# Interface swaps in a minibinder against phosphoribosyl-AMP cyclohydrolase

The binder covered a helix of phosphoribosyl-AMP cyclohydrolase from Bacillota, together with nearby strands and loops. This surface mixed small alanine and threonine side chains with charged ones.

Target sequence: MVKLMAGEIINENEFVAVPFQAEISWDELKKDASGLVPCIVQDYKTGQVLMLAYMNEAAYLETAATGTMCYYSRSRNSRWLKGETSGHFQYVKSLYADCDKDTLLAKVAQKGAACHTGSYSCFFNKITE

Starting binder, 63 residues: DSESRRLIKEILKVIEKFPPEYAKRYREFLESLERIYKRGKMSEEEFRDYLEHFLERLKRQAQ

Predicted starting complex, target first:
């Protein structure tokens, strides 16, 4: 059984796509110069930052309609549904906009790797000693 | 155009295979995608590509 509470999707089976109603419209979000909004993606249980990606309006709306993270690939100028080929989707547990509504934070149950290299998180290249 | 209309018809047909609350969300998304296209925010080619990928997604989920 799935349940919506305080703007968060609560799901007892973590790898389940649950559509949700976005309480903040795309028009209310502040877009960057390219008409996109960046989204920080976190593991909903551990808080590990998994990746940063961008959304256009269609991706934002598909994410809400399906309960799985959809992005806009700036390099390919096209839709990017995470997991479309592999089945390794990112299941939305909650989605926030920051105080200025120009950046999104998604807490997800992630199946498999975020990174094309096979890493669970894309942030593995340490710059500090 | 005629290919986009064909894709929309196929999407609507596949949507009927889902529980009503899911089907409602998918129809609303399809309507919103059409509005984005009509507002000039999406080229015809981009719109067709989106429709094709969304249809393929729904077909896989309906299996």
């Amino acid at each position: 059984m799935v349940k919506l509470m305080a703007g968060e999707i609560i799901n007892e089976n973590e790898f389940v796509a649950v559509p949700f109603q976005a309480e903040i419209s795309w028009d209310e979000l502040k877009k960057d110069a390219s008409g996109l909004v960046p989204c920080i993606v976190q593991d909903y249980k551990t808080g590990q930052v998994l990746m940063l990606a961008y959304m256009n309006e269609a991706a934002y709306l598909e994410t809400a309609a399906t309960g799985t993270m959809c992005y806009y690939s700036r390099s390919r100028n096209s839709r990017w549904l995470k997991g479309e080929t592999s089945g390794h989707f990112q299941y939305v547990k909650s989605l926030y906009a920051d105080c200025d509504k120009d950046t999104l934070l998604a807490k997800v149950a992630q199946k498999g790797a975020a990174c094309h290299t096979g890493s669970y998180s894309c942030f593995f290249n340490k710059i500090t000693e | 155009d005629s290919e986009s209309r064909r894709l929309i018809k196929e999407i609507l047909k596949v949507i009927e295979k889902f529980p009503p609350e899911y089907a409602k969300r998918y129809r609303e998304f399809l309507e919103s995608l059409e509005r984005i296209y009509k507002r000039g925010k999406m080229s015809e080619e981009e719109f067709r590509d989106y429709l094709e990928h969304f249809l393929e997604r729904l077909k896989r989920q309906a299996q």

From the binder's second helix, Y22, R25, Y26, F29, I36 and R39 lay across target residues P19 to Q21 and E57 to T66. From its third helix, Y50, H53 and R57 reached the area around target E62 and R79. All structures and binding outcomes below were computed, and none was measured.

## 1. L33W

Due to L33W, the predicted interaction was severely undermined. Binder L33 had only grazed target A58, and with tryptophan there the binder could not be placed reliably on the target. The large ring may have lacked room, though no dependable contacts were available to show this.

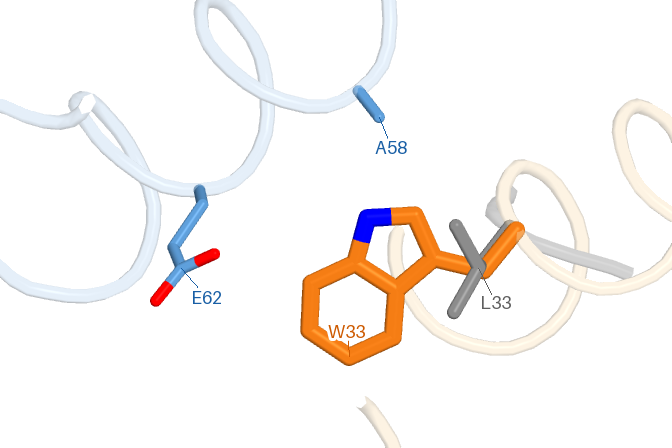
L33W near target A58 and E62, with the old side chain in gray, the new one in orange and target residues in blue. Here and below, any dashes link polar atoms that lie close in one sampled model; a bond that most other predictions lack is treated as absent in the text.

## 2. F29Y

With F29Y, affinity for the target was expected to fall sharply. Tyrosine kept the phenylalanine's contacts with target L61, E62 and A65 and added a hydrogen bond to E62. Binder Y50, however, lost its packing against E62 and its hydrogen bonds to E62 and the target A58 backbone. The new hydroxyl may have displaced more useful interactions.

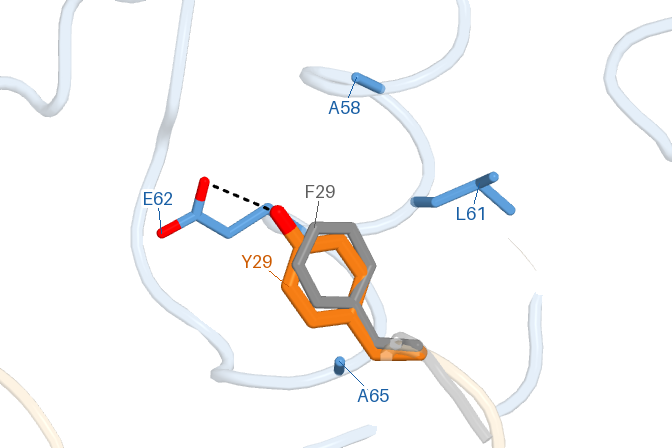
F29Y beside target A58, L61, E62 and A65.

## 3. F29W

F29W was predicted to impair binding greatly. Tryptophan still rested on target L61, E62 and A65, and binder R57 gained packing against target T68, but binder Y50 suffered the same losses as with F29Y. This suggested that extra bulk at position 29, with or without a hydroxyl, disturbed the arrangement around target E62.

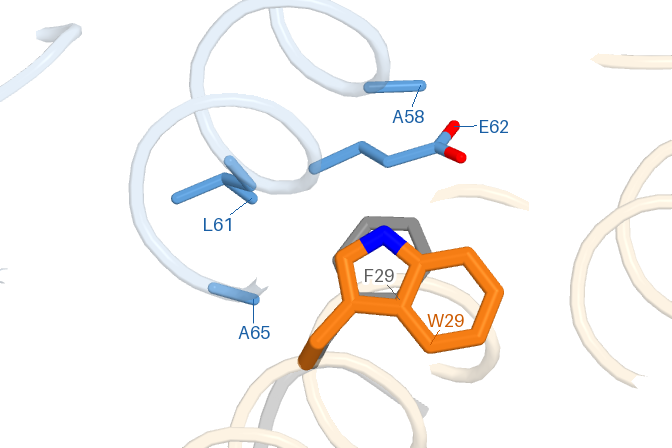
F29W with target A58, L61, E62 and A65.

## 4. R57L

R57L, applied to the starting design, yielded a much looser binder in the prediction. Arginine had formed a salt bridge with target E62 and hydrogen bonds to target T66 and T68. Leucine offered only nonpolar contact with target T66 and F89. Neither this nor a new hydrogen bond from binder H53 to target R79 appeared to compensate.

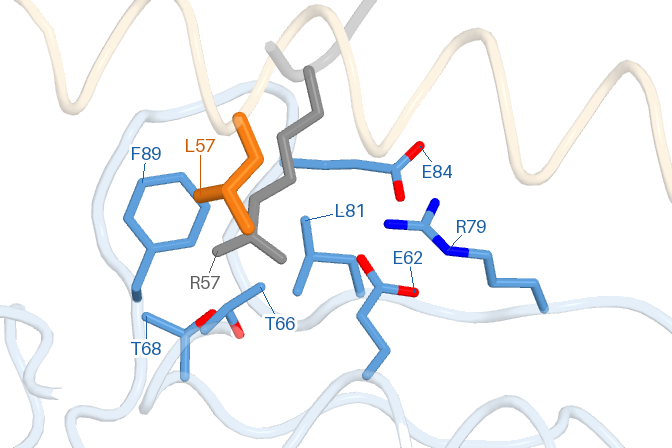
R57L among target E62, T66, T68, R79, L81, E84 and F89.

## 5. Y50M

Under the Y50M variant, the modelled interaction was disfavoured. Methionine stayed against target R79 but gave up the tyrosine's packing and hydrogen bonds at target A58 and E62. A flexible side chain with no hydrogen-bond donor probably could not span this partly polar site as the ring had.

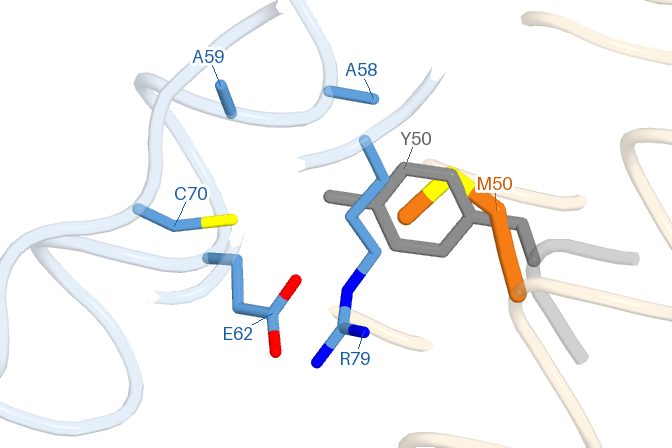
Y50M alongside target A58, A59, E62, C70 and R79.

## 6. R57Y

The R57Y variant was predicted to be a worse binder than the best design so far, still the starting sequence. Tyrosine preserved the packing against target T66 and L81, but lost the salt bridge to target E62 and the hydrogen bonds to T66 and T68. The retained packing may explain why the setback was smaller than with leucine.

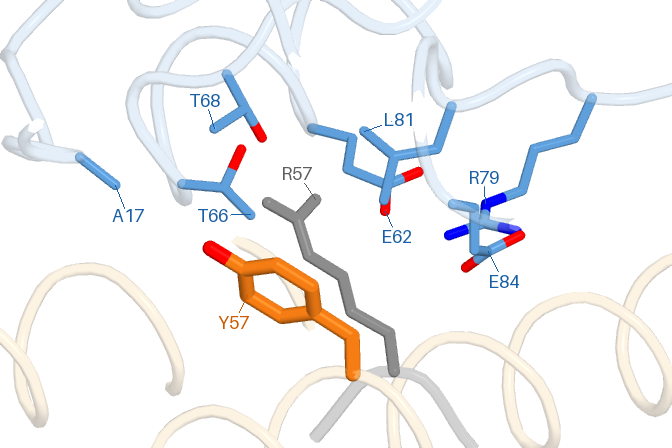
R57Y with nearby target residues, including E62, T66, T68 and L81.

## 7. Y50W

Due to Y50W, the computed interaction was reinforced. Tryptophan lost the hydrogen bond to the target A58 backbone and the packing against target E62, but kept a hydrogen bond to E62. It still lay against target A58 and R79 and now also reached N56, A59 and Y72. The indole probably suited the site by covering more surface while retaining a donor. Y50W was carried forward.

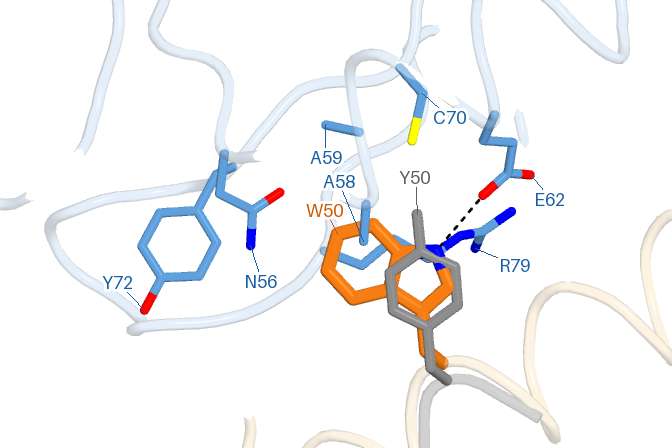
Y50W among target N56, A58, A59, E62, C70, Y72 and R79.

## 8. Y26K

When Y26K was added to the Y50W design, predicted affinity dropped steeply. Binder Y26 had leaned on target T66, whereas the lysine variant gave no trustworthy model of the complex. A flexible, charged chain was presumably a poor substitute for the ring's flat face, but no contacts could confirm this.

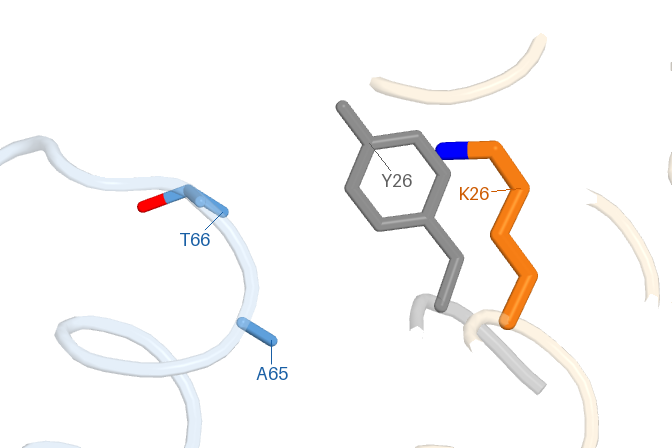
Y26K next to target A65 and T66.

## 9. F29Y with W50 present

F29Y was predicted to impair binding of the Y50W design severely. Tyrosine again hydrogen-bonded to target E62, while binder W50 lost its own bond to E62 and its contact with target N56. Gains elsewhere, including W50 against target C70, apparently fell short. The two binder side chains may have competed for the same carboxylate.

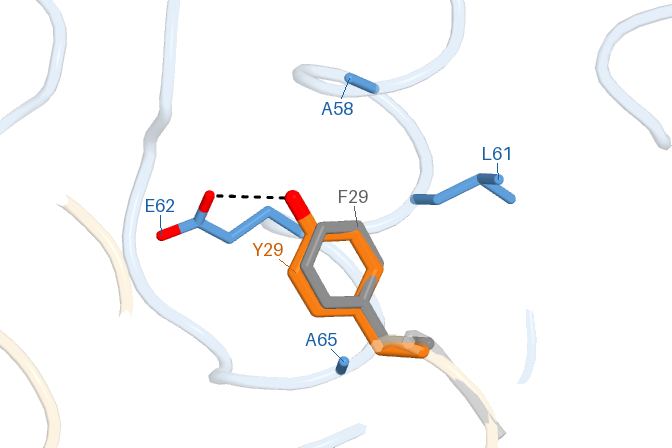
F29Y shown with target A58, L61, E62 and A65.

## 10. L33W with W50 present

L33W, applied to the Y50W design, yielded a far looser predicted binder. As before, replacing a leucine that only brushed target A58 left the complex without a reliable arrangement. So little contact evidently did not mean there was space to fill, and the leucine may also have supported the binder's own fold.

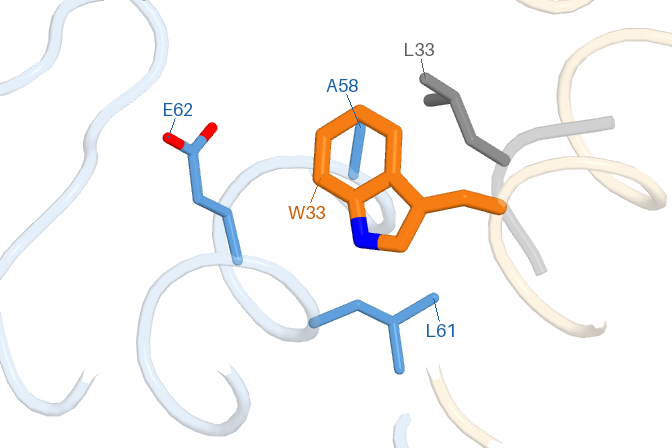
L33W near target A58, L61 and E62.

## 11. H53G

Under the H53G variant, the computed interaction was favoured. Histidine had lain against target R79 and E84 in the best design so far. Glycine gave up that packing, and its backbone hydrogen-bonded to R79 instead. Removing the side chain may have let the target arginine reach the main chain, outweighing glycine's usual cost in a helix. H53G was kept alongside Y50W.

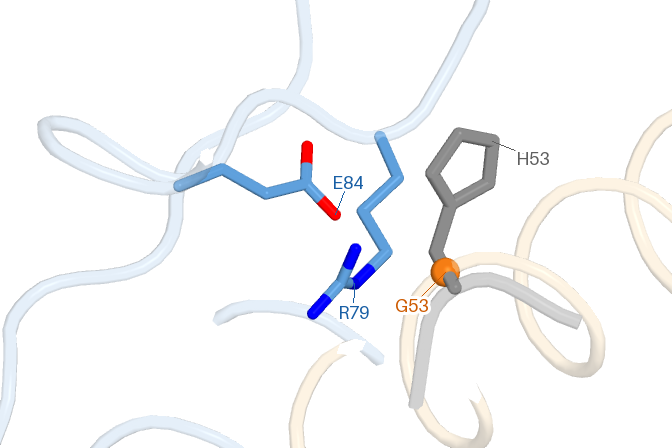
H53G beside target R79 and E84.

## 12. R25P

The R25P variant was predicted to be a better binder than the best design so far. By this stage binder R25 touched only target P19. Proline kept that contact and added target A65, while binder E46 gained a hydrogen bond to target N56. Although proline often strains a helix, its compact nonpolar ring plausibly matched these small nonpolar neighbours. R25P joined Y50W and H53G.

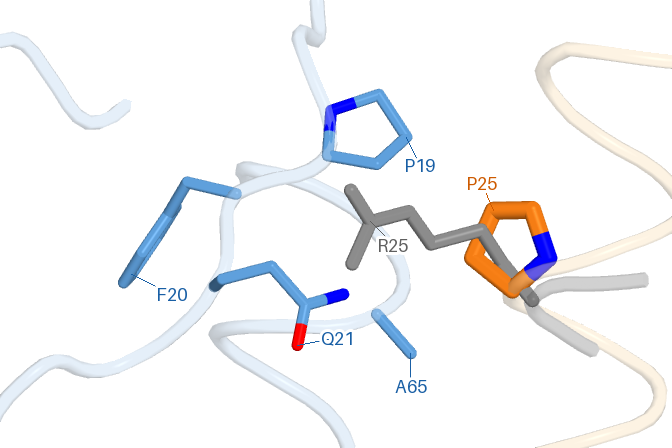
R25P with target P19, F20, Q21 and A65.

## 13. I36L

After I36L, the predicted interaction was essentially undisturbed. Leucine sat against target E57 and A58 as isoleucine had, consistent with their similar size and hydrophobicity. A salt bridge appeared between binder K41 and target D27 without evident benefit, and the swap was not kept.

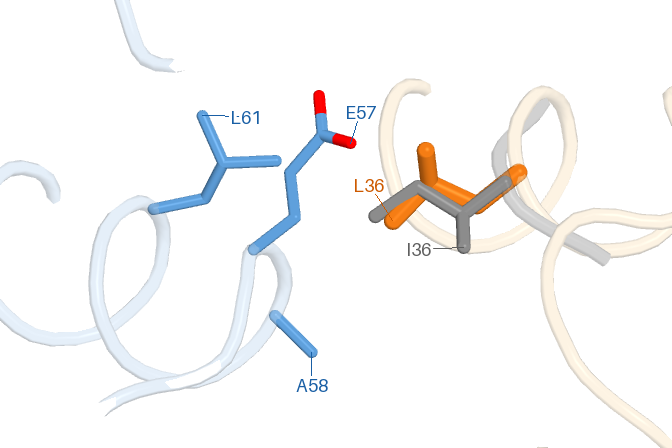
I36L alongside target E57, A58 and L61.

## 14. R57E

With R57E, affinity was expected to stay about level. Glutamate lost the arginine's polar links to target E62, T66 and T68, touched target L81 and F89, and sat near the like-charged target E84. Binder E46 also lost its bond to target N56. A new salt bridge from binder R60 to target E84 may have compensated, though the contacts did not fully explain the tolerance. R57 was retained.

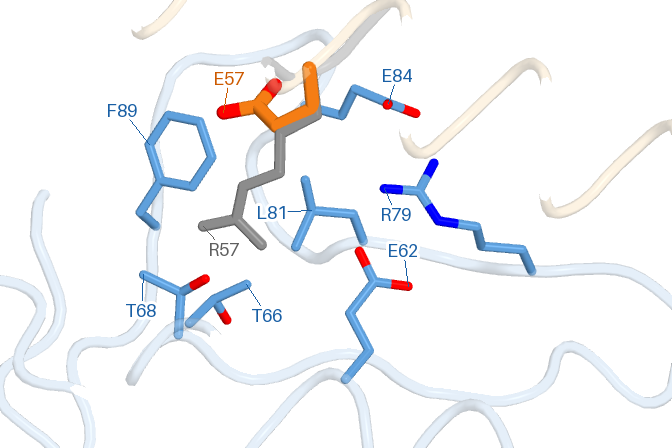
R57E among target E62, T66, T68, R79, L81, E84 and F89.

## 15. F29Y with P25, W50 and G53 present

F29Y impaired modelled binding in this background too, though less drastically than before. Tyrosine once more bonded to target E62 as binder W50 lost its links to E62 and target N56. Binder I36 also lost contact with target A58. The recurring exchange supported the idea of competition for E62, and F29 stayed.

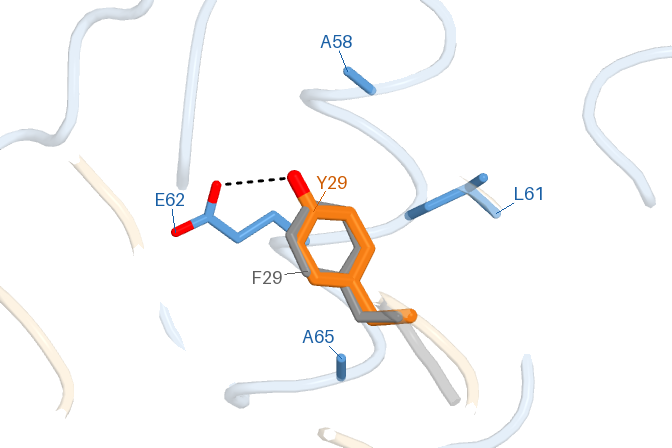
F29Y near target A58, L61, E62 and A65.

## 16. D49E

D49E yielded a binder predicted to be roughly equivalent to the best design so far. Aspartate had only skimmed target S78 and R79, and glutamate made similarly faint contact with S78 alone. The swap preserved the charge at the rim of the interface, which probably explained its neutrality. It was not carried forward.

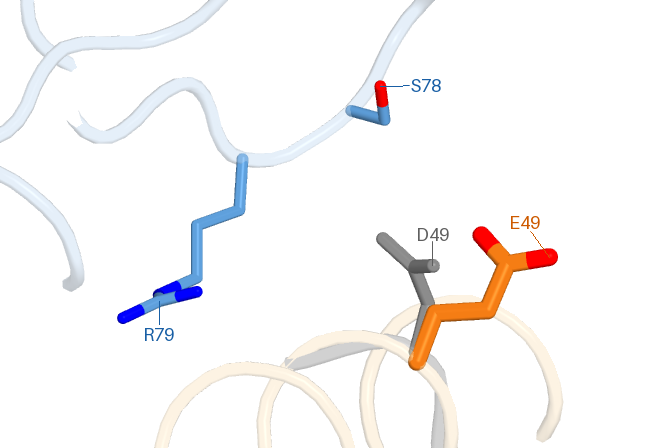
D49E next to target S78 and R79.

## 17. I36K

Under the I36K variant, the predicted interaction was strongly disfavoured. Lysine formed a salt bridge with target E57 but lost the packing against target E57 and A58 that both isoleucine and leucine had supplied. Nonpolar coverage seemed to matter more here than a charge pair, and I36 was retained.

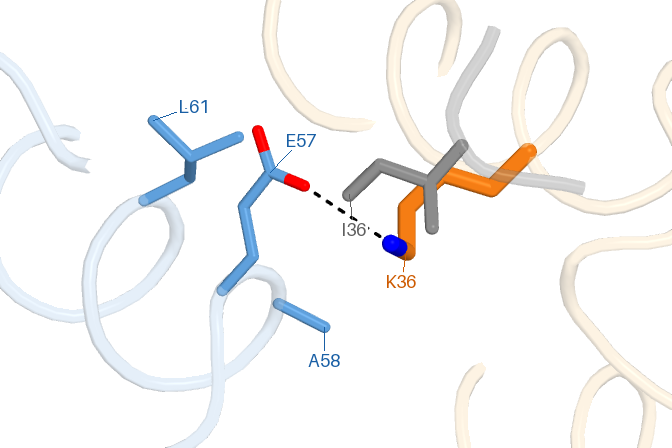
I36K beside target E57, A58 and L61.

## The final design and the target's preferences

The best design overall carried R25P, Y50W and H53G. It was predicted to bind far better than the starting design, and its interface was modelled with confidence.

Final sequence: DSESRRLIKEILKVIEKFPPEYAKPYREFLESLERIYKRGKMSEEEFRDWLEGFLERLKRQAQ

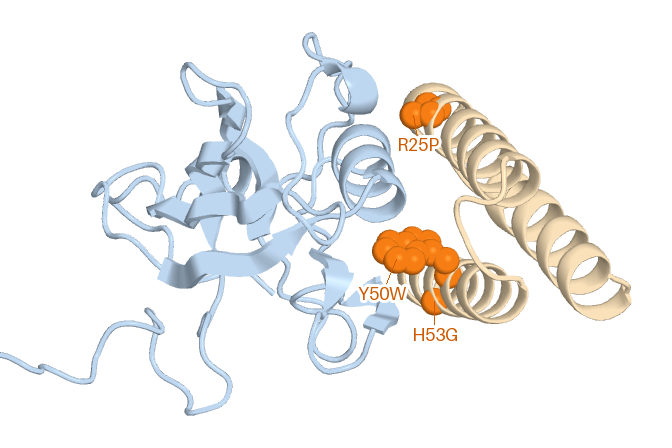
The whole final complex, with the target in pale blue, the binder in pale orange and the side chains changed from the start as orange spheres.

The predictions favoured an interface built around target E62 and the alanines of the same helix. Binder position 50 did best with tryptophan, a broad ring that also donated a hydrogen bond to E62. Position 29 called for phenylalanine against target L61, E62 and A65, as both larger rings cost position 50 that bond. Arginine at binder position 57 linked target E62, T66 and T68. Leucine and tyrosine fared worse there, although glutamate was tolerated in a later background where another salt bridge formed.

Around this centre, the predictions favoured a binder with proline at 25 against target P19 and A65, tyrosine at 26 against A65 and T66, isoleucine or leucine at 36 against E57 and A58, and glycine at 53 offering its backbone to R79. They argued against tryptophan at binder position 33, lysine at 26 or 36, and methionine at 50. At positions 29 and 36 in particular, they favoured preserving the existing fit over adding a hydrogen bond or salt bridge at its expense.